Engineer: The target is a bacterial cupin: MRITRKGEFPGFPGSPDNFTGDVTFTDIYMTDEPGRIVGGTVKFSAGARTHWHSHPFGQILIVTEGTGWTQCEGQERVEINEGDIITCPSDIRHWHGATSATGMTHIAVAEGIDGAYADWQEPVTDEQYLN

The starting nanobody, numbered sequentially like the target, is: EVQLVESGGGLVQAGGFLRLSCELRGSTFRFYKDAWFRQAPGKEREFVAGMLANGKTEEFVKGRFTISRDNAKSTVYLQMSSLKPEDTAIYFCARGFGLFPNFHEIDFPYWGRGTQVTVSS

Predicted complex (target, then binder):
């Protein structure tokens, strides 16, 4: 059994190749082999969000603080709030982030196989994000 | 626990070949990306080659340096050919989280101590 204590992980910034705005990973976690779970605790400043991306086995988000937005391609943007649990379907393009007015923090977990757990794509434009 | 141990550096003549090894103790390749960086005296550390968990590679020194791995030995290699004096540097292997397909230095929380490569003219 491994315990990572609060504050033990130093955190690191989200790359602009995958995120727009200020994003910080405050934790990273994964199961050991043969497990396939990878996850992170992700803090978004107001206006910050992921690029469009998809997961071959889906993704679970759990909002732990603040208010955010999420959208699956082909559906309307939806508000997500502290305590909400979002299950994103496999192989559907989506994004998530904070609202334009406030920050948001969520846990994200996904499954992968041989390192294939996400396909990162183009940035979410301001028009897409605000509309 | 992730531990990285480089080996295979040394002195080599220009035009020569060298293979660096990085042993990745206490882990598997499934959730990680691995890369080689180098730092010449007085210069910033620069990306050389990297491999994602799914085996997809990116190589800055195209045609001369090739990254590979041997899962059975938990080892990542850098095959260097046609070496030039400007390749003289400390070579570091690094491991980052496979969540992101990038090879920026900031994406790598784990580093080896480095191995010196010196290419004489």
């Amino acid at each position: 059994m491994r315990i990572t204590r609060k504050g033990e992980f130093p955190g690191f910034p989200g790359s602009p190749d995958n995120f727009t705005g200020d994003v910080t990973f405050t934790d990273i976690y994964m199961t050991d082999e043969p497990g396939r779970i990878v996850g992170g605790t992700v803090k978004f400043s107001a206006g910050a969000r992921t690029h469009w991306h998809s997961h071959p086995f889906g993704q679970i988000l759990i909002v732990t603080e603040g208010t955010g937005w999420t959208q699956c391609e082909g559906q309307e943007r939806v508000e997500i709030n502290e305590g909400d649990i979002i299950t994103c379907p496999s192989d559907i393009r989506h994004w998530h982030g904070a609202t334009s007015a406030t920050g948001m923090t969520h846990i994200a977990v996904a499954e992968g196989i041989d390192g294939a757990y996400a396909d990162w794509q183009e940035p979410v434009t301001d028009e897409q994000y605000l509309n | 626990e992730v531990q990285l141990v480089e080996s295979g550096g040394g002195l080599v003549q220009a035009g020569g070949f060298l293979r660096l090894s990085c042993e990745l103790r206490g882990s598997t390749f499934r959730f990680y990306k691995d890369a080689w960086f180098r730092q010449a005296p007085g210069k910033e550390r620069e990306f050389v080659a990297g491999m994602l968990a799914n085996g997809k590679t990116e190589e800055f020194v195209k045609g001369r340096f090739t990254i590979s791995r041997d899962n059975a030995k938990s080892t990542v290699y850098l095959q260097m050919s046609s070496l030039k004096p400007e390749d003289t540097a400390i070579y570091f292997c690094a491991r980052g989280f496979g969540l992101f397909p990038n090879f920026h230095e900031i994406d790598f929380p784990y580093w080896g101590r480095g191995t010196q490569v010196t290419v004489s003219s």

Analyst: All structures and binding outcomes here are computed, and none has been checked by experiment.

Engineer: The first mutant changes binder serine 27 to tyrosine in CDR1 and aspartate 107 to glutamate in CDR3. Ser27 has no steady contact, and Asp107 grazes target Ser15. Could this boost binding?

Analyst: Yes, predicted binding improves, making this the incumbent. Tyr27 meets target Arg2 and Glu107 meets target Ser15, each packing and hydrogen bonding. Longer reach probably helps, though the two changes can't be separated.

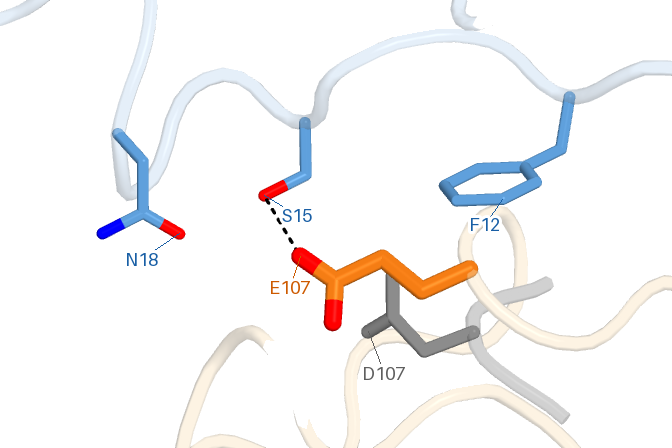
Aspartate 107 to glutamate near target Phe12, Ser15 and Asn18, with the old side chain gray, the new orange and target residues blue. These views use one predicted model apiece and draw its polar contacts as dashes; the text follows the consensus of the predictions, so the two can differ.

Engineer: Should isoleucine 106 to valine with tyrosine 110 to tryptophan be avoided? In CDR3, Ile106 rests on target Pro13 and Ser15, while Tyr110 brushes target Phe9 and Pro10.

Analyst: Yes, predicted binding drops. Val106 keeps both partners and Trp110 packs against target Pro10, so the contacts don't explain the loss.

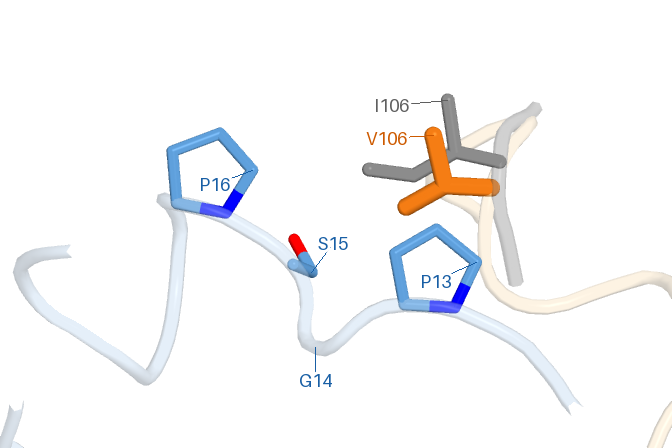
Isoleucine 106 to valine beside target Pro13, Ser15 and Pro16.

Engineer: Next come tyrosine 27 to leucine and, in CDR3, leucine 99 to tryptophan and phenylalanine 100 to glutamine. Tyr27 holds target Arg2, Leu99 skims target Val38, Tyr117 and neighbours, and Phe100 sits against target Asn18, Phe19, Phe25 and Trp120. Better or worse than the incumbent?

Analyst: Far worse in the prediction, with no reliable pose. Polar glutamine plausibly suits that aromatic pocket poorly, but any of the changes could contribute.

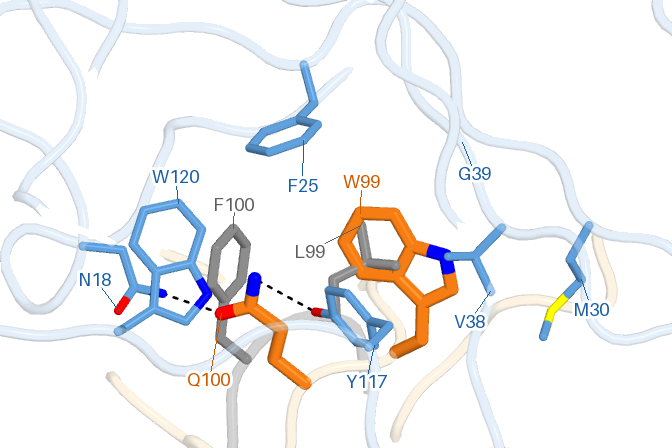
Leucine 99 to tryptophan and phenylalanine 100 to glutamine near target Phe25, Val38 and Trp120.

Engineer: Could tyrosine 27 to methionine with asparagine 102 to histidine boost binding? Tyr27 pairs with target Arg2, and Asn102 in CDR3 hardly reaches target Asp17.

Analyst: No, modelled binding falls sharply. His102 gains a hydrogen bond to target Asn18, but Met27 loses target Arg2, probably because it lacks tyrosine's ring and hydroxyl.

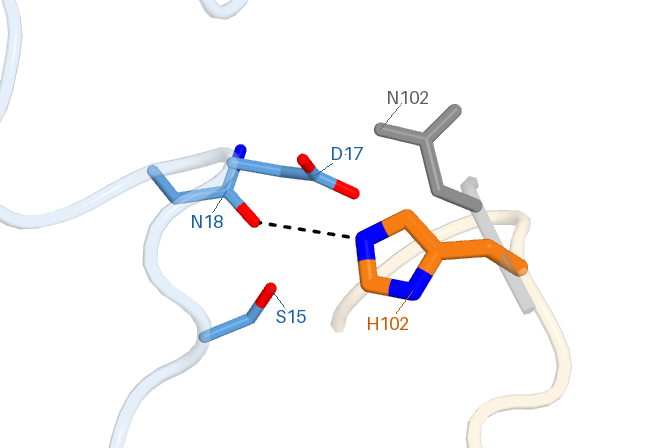
Asparagine 102 to histidine near target Ser15, Asp17 and Asn18.

Engineer: Should I avoid combining phenylalanine 100 to tyrosine, histidine 104 to leucine and tyrosine 110 to arginine? Phe100 occupies the aromatic pocket, His104 in CDR3 lies on target Ser15 and Pro16, and Tyr110 brushes target Phe9 and Pro10.

Analyst: Yes, the prediction is far worse and gives no dependable pose. The pocket may not accept even an added hydroxyl, though that change isn't isolated.

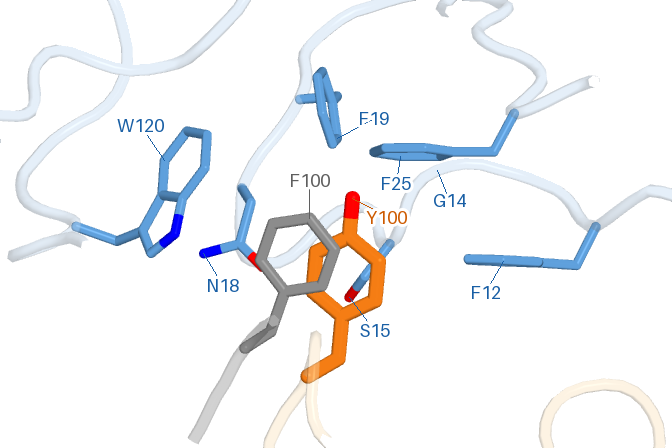
Phenylalanine 100 to tyrosine among target Phe12, Phe19, Phe25 and Trp120.

Engineer: How do tyrosine 27 to asparagine, leucine 99 to tryptophan and isoleucine 106 to threonine compare with the incumbent? The old residues touch target Arg2, the Val38 patch lightly, and Pro13 and Ser15, respectively.

Analyst: Predicted binding is worse. Trp99 packs on target Phe25, Val38, Gly39 and Tyr117, so it can be accommodated. But Asn27 loses target Arg2 and the more polar Thr106 only grazes target Pro13, which may outweigh that gain.

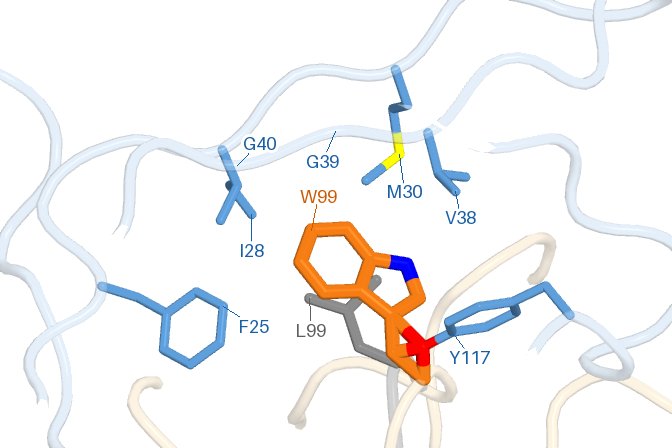
Leucine 99 to tryptophan near target Phe25, Val38, Gly39 and Tyr117.

Engineer: Could asparagine 54 to aspartate with phenylalanine 100 to isoleucine help? Asn54 in CDR2 hydrogen bonds to the backbone of target Asp114, and Phe100 fills the aromatic pocket.

Analyst: No, computed binding is much weaker and the pose uncertain. Asp54 may repel target Asp114, and isoleucine, though hydrophobic, has no flat ring for the pocket.

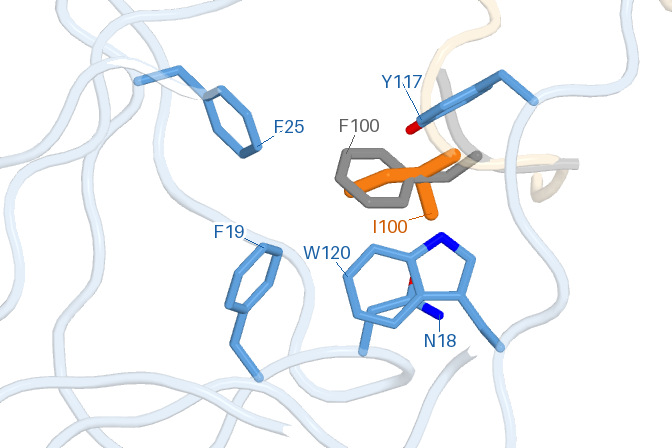
Phenylalanine 100 to isoleucine near target Phe19, Phe25 and Trp120.

Engineer: Should tyrosine 27 to serine, leucine 99 to isoleucine and histidine 104 to tyrosine be avoided? Tyr27 holds target Arg2, Leu99 skims the target's Val38 patch, and His104 touches target Ser15 and Pro16.

Analyst: As a set, yes: predicted binding declines. Ile99 makes the same light contacts, and Tyr104 hydrogen bonds to target Asp17. Likelier costs are Ser27 missing target Arg2, and binder Ile106 and Glu107 no longer packing on target Ser15.

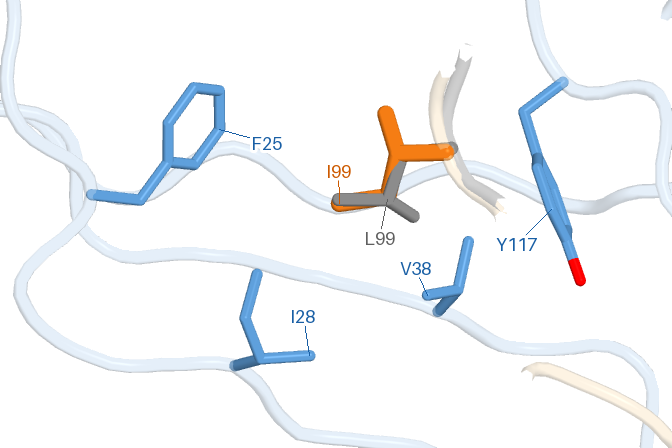
Leucine 99 to isoleucine near target Phe25, Ile28, Val38 and Tyr117.

Engineer: Is leucine 99 to phenylalanine with phenylalanine 100 to arginine better or worse? Leu99 sits loosely by target Val38, and Phe100 against target Phe19, Phe25 and Trp120.

Analyst: Far worse, as modelled, with no trustworthy pose. Burying a charge among those rings is probably costly, and every mutant replacing Phe100 has left the pose unresolved.

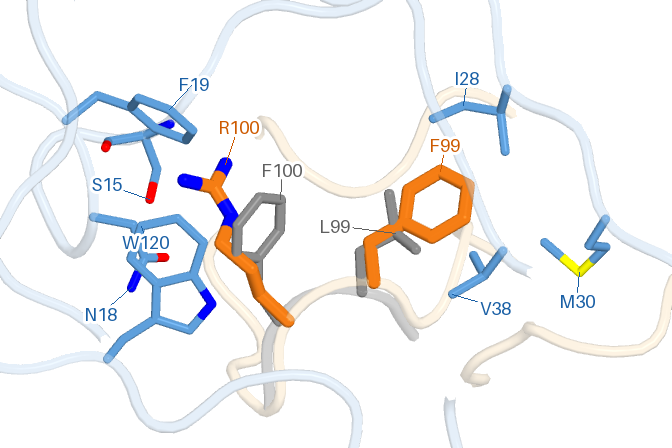
Leucine 99 to phenylalanine and phenylalanine 100 to arginine, laid onto the earlier design's pose, near target Phe19, Val38 and Trp120.

Engineer: Could phenylalanine 97 to proline boost binding? This CDR3 ring covers target Phe9, Phe12, Ile28 and Met30.

Analyst: Yes, predicted binding rises, giving a new incumbent. Pro97 keeps only target Phe12 and Ile28, but binder Phe29 now reaches target Phe9 and Ile28, and binder Leu99 gains a backbone hydrogen bond to target Tyr117. Proline may make room for Phe29 while stiffening the loop.

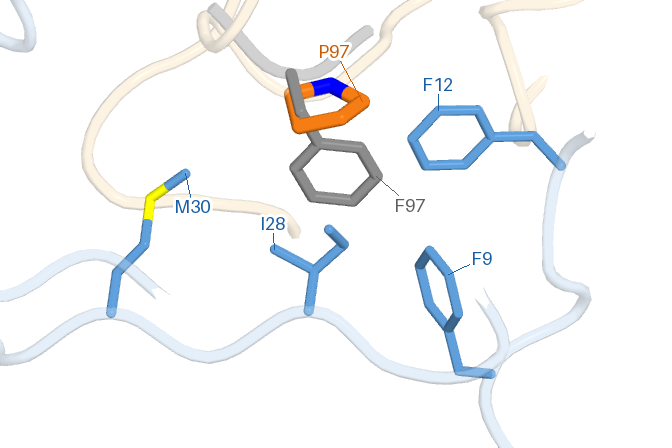
Phenylalanine 97 to proline beside target Phe9, Phe12, Ile28 and Met30.

Engineer: Should I avoid phenylalanine 29 to leucine, glycine 98 to lysine and leucine 99 to isoleucine? Phe29 in CDR1 covers target Phe9, Ile28 and Met30, Gly98 grazes target Met30 and Gly115, and Leu99 meets target Val38 and Tyr117.

Analyst: Yes, predicted binding drops steeply. Lys98 hydrogen bonds to the backbone of target Asp114, but Leu29 retains only target Met30, and Ile99 loses the backbone bond. Uncovering target Phe9 may matter, as may giving up glycine's flexibility.

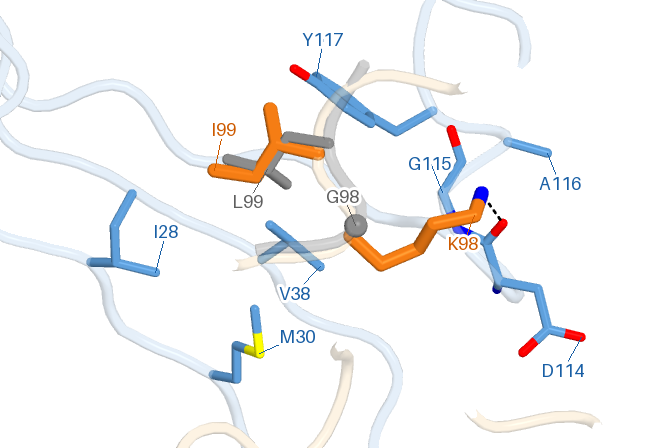
Glycine 98 to lysine and leucine 99 to isoleucine near target Ile28, Asp114 and Tyr117.

Engineer: How do phenylalanine 31 to leucine, leucine 99 to isoleucine and isoleucine 106 to methionine fare? Phe31 in CDR1 touches target Met30, Val38, Asp114 and Gly115; Leu99 meets target Val38 and Tyr117; and Ile106 rests on target Pro13 and Ser15.

Analyst: Better in the prediction, so this becomes the incumbent. Leu31 shifts toward target Gly112 and Ile113, Met106 adds target Pro16, and Ile99 keeps only target Tyr117. Binder Arg30 gains hydrogen bonds to the backbone of target Thr31 and Arg36. A smaller residue 31 may let CDR1 settle closer, though no change earns sole credit.

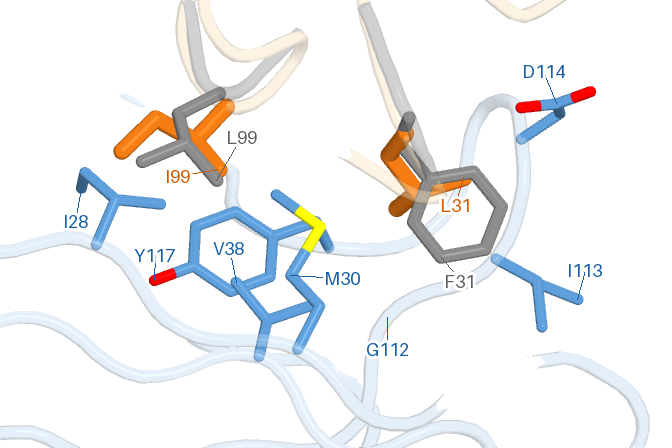
Phenylalanine 31 to leucine and leucine 99 to isoleucine near target Met30, Gly112, Ile113 and Tyr117.

Engineer: Could leucine 31 to tyrosine, methionine 106 to phenylalanine and proline 109 to serine help? Leu31 contacts target Met30 and Gly112 through Asp114; Met106 covers target Pro13, Ser15 and Pro16; and Pro109 in CDR3 lies on target Phe9, Pro10 and Phe12.

Analyst: No, expected binding is much weaker. Tyr31 takes phenylalanine's former contacts, and binder Arg30 loses its two new bonds, suggesting a ring here displaces CDR1. Phe106 misses target Pro16, and polar Ser109 largely leaves its hydrophobic patch.

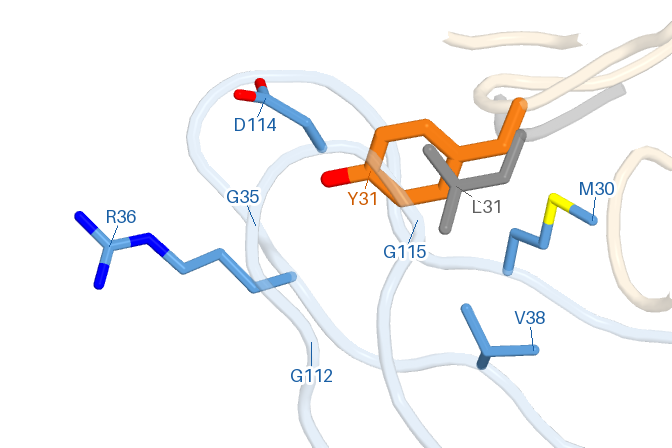
Leucine 31 to tyrosine near target Met30, Val38, Asp114 and Gly115.

Engineer: Should leucine 31 to asparagine, alanine 53 to proline and glutamate 107 to aspartate be avoided? Leu31 lies between target Met30 and Ile113, Ala53 in CDR2 brushes target Asp114, and Glu107 hydrogen bonds to target Ser15.

Analyst: Yes, predicted binding falls heavily. Asn31 keeps only target Met30, Pro53 has no lasting contact, and Asp107 loses the hydrogen bond. Position 31 seems to need a nonpolar side chain, and 107 the extra length.

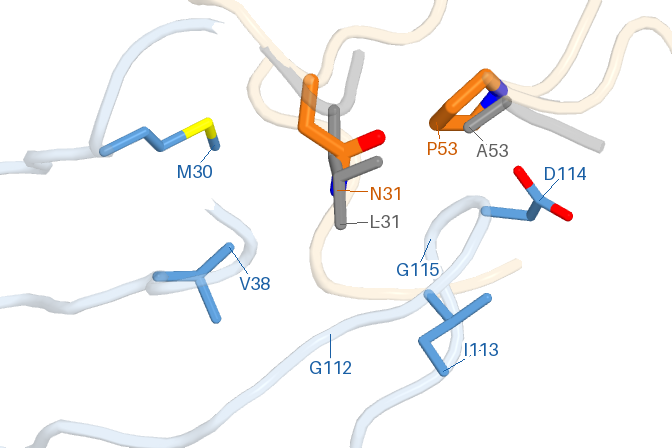
Leucine 31 to asparagine and alanine 53 to proline near target Met30, Ile113 and Asp114.

Engineer: Are tyrosine 27 to arginine, phenylalanine 29 to serine and arginine 30 to serine better or worse together? Tyr27 holds target Arg2, Phe29 covers target Phe9, Ile28 and Met30, and Arg30 hydrogen bonds to the backbone of target Thr31, Gly35, Arg36, Ile37 and Gly112.

Analyst: Far worse, by prediction. Arg27 bonds to the backbone of target Met30 but brings a like charge beside target Arg2. Both serines scarcely touch the target, presumably too short to replace the packing and hydrogen bonds.

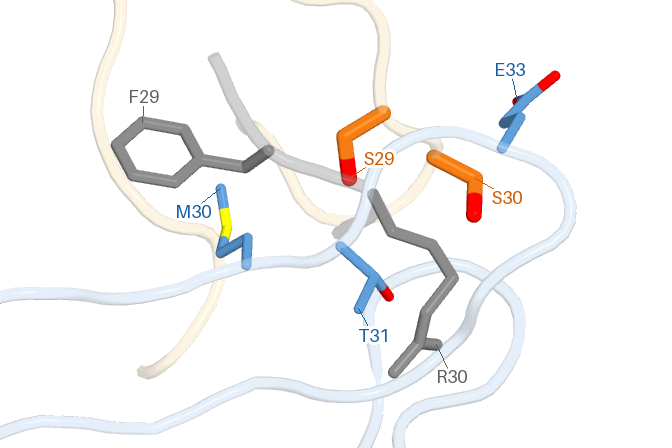
Phenylalanine 29 to serine and arginine 30 to serine near target Met30, Thr31 and Glu33, with the old binder laid onto the new pose.

Engineer: Could phenylalanine 29 to tyrosine with tyrosine 110 to asparagine boost binding? Phe29 covers target Phe9, Ile28 and Met30, and Tyr110 now packs on target Phe9 and Pro10.

Analyst: No, modelled binding is far weaker. Tyr29 keeps only target Met30, its hydroxyl perhaps unwelcome on this nonpolar surface, and Asn110 loses contact. Neither now covers target Phe9.

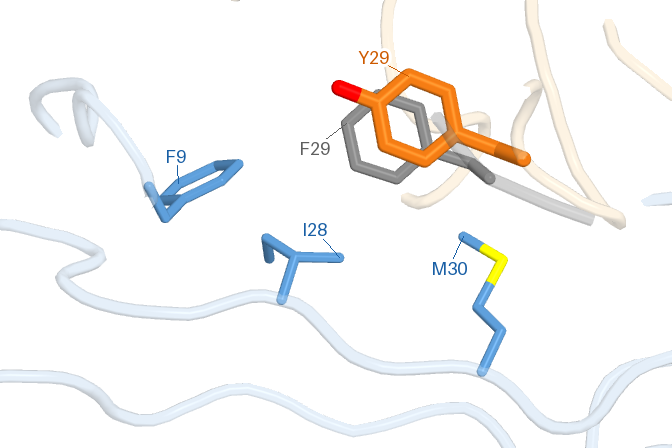
Phenylalanine 29 to tyrosine beside target Phe9, Ile28 and Met30.

Engineer: Should threonine 28 to serine with histidine 104 to tyrosine be avoided? Thr28 in CDR1 has no stable contact, and His104 rests on target Ser15.

Analyst: Yes, predicted binding drops sharply. Ser28 also makes no steady contact, Tyr104 trades target Ser15 for a hydrogen bond to target Asp17, and binder Arg30 loses its bonds to target Ile37 and Gly112. The contacts don't fully explain so large a fall.

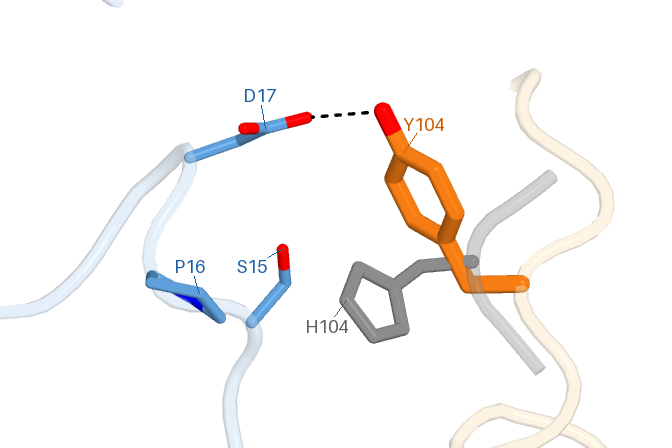
Histidine 104 to tyrosine near target Ser15, Pro16 and Asp17.

Engineer: Which design is best overall?

Analyst: The incumbent, carrying Tyr27, Leu31, Pro97, Ile99, Met106 and Glu107. Its modelled interface is confident, and its predicted binding far exceeds the starting design's: EVQLVESGGGLVQAGGFLRLSCELRGYTFRLYKDAWFRQAPGKEREFVAGMLANGKTEEFVKGRFTISRDNAKSTVYLQMSSLKPEDTAIYFCARGPGIFPNFHEMEFPYWGRGTQVTVSS

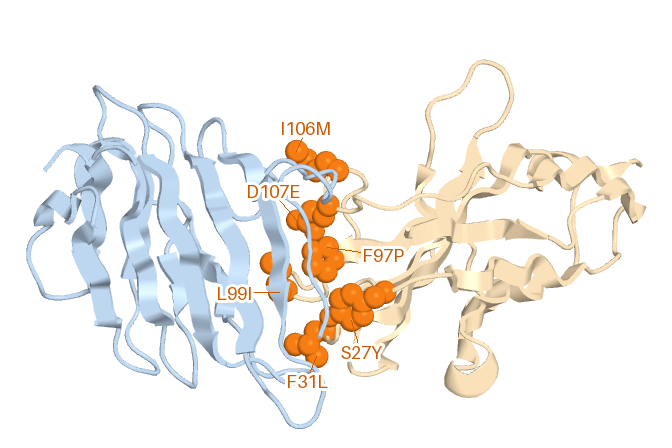
The final complex, with the target pale blue, the binder pale orange and side chains differing from the start as orange spheres.

Engineer: What does this target want from a binder?

Analyst: In CDR1, the predictions favor tyrosine at 27 against target Arg2, phenylalanine at 29 over target Phe9 and Ile28, arginine at 30 bonding to the target's backbone, and a nonpolar, ringless leucine at 31.

In CDR3, they favor proline at 97 and phenylalanine at 100 in the target's aromatic pocket. Methionine at 106 and glutamate at 107 reach the target loop around Ser15, while proline at 109 and tyrosine at 110 cover target Phe9 and Pro10.

They argue against replacing Phe100, putting polar groups on the hydrophobic patches, or placing like charges near target Arg2 or Asp114. Only Pro97 appears as a lone change, so the other preferences are inferred from combinations.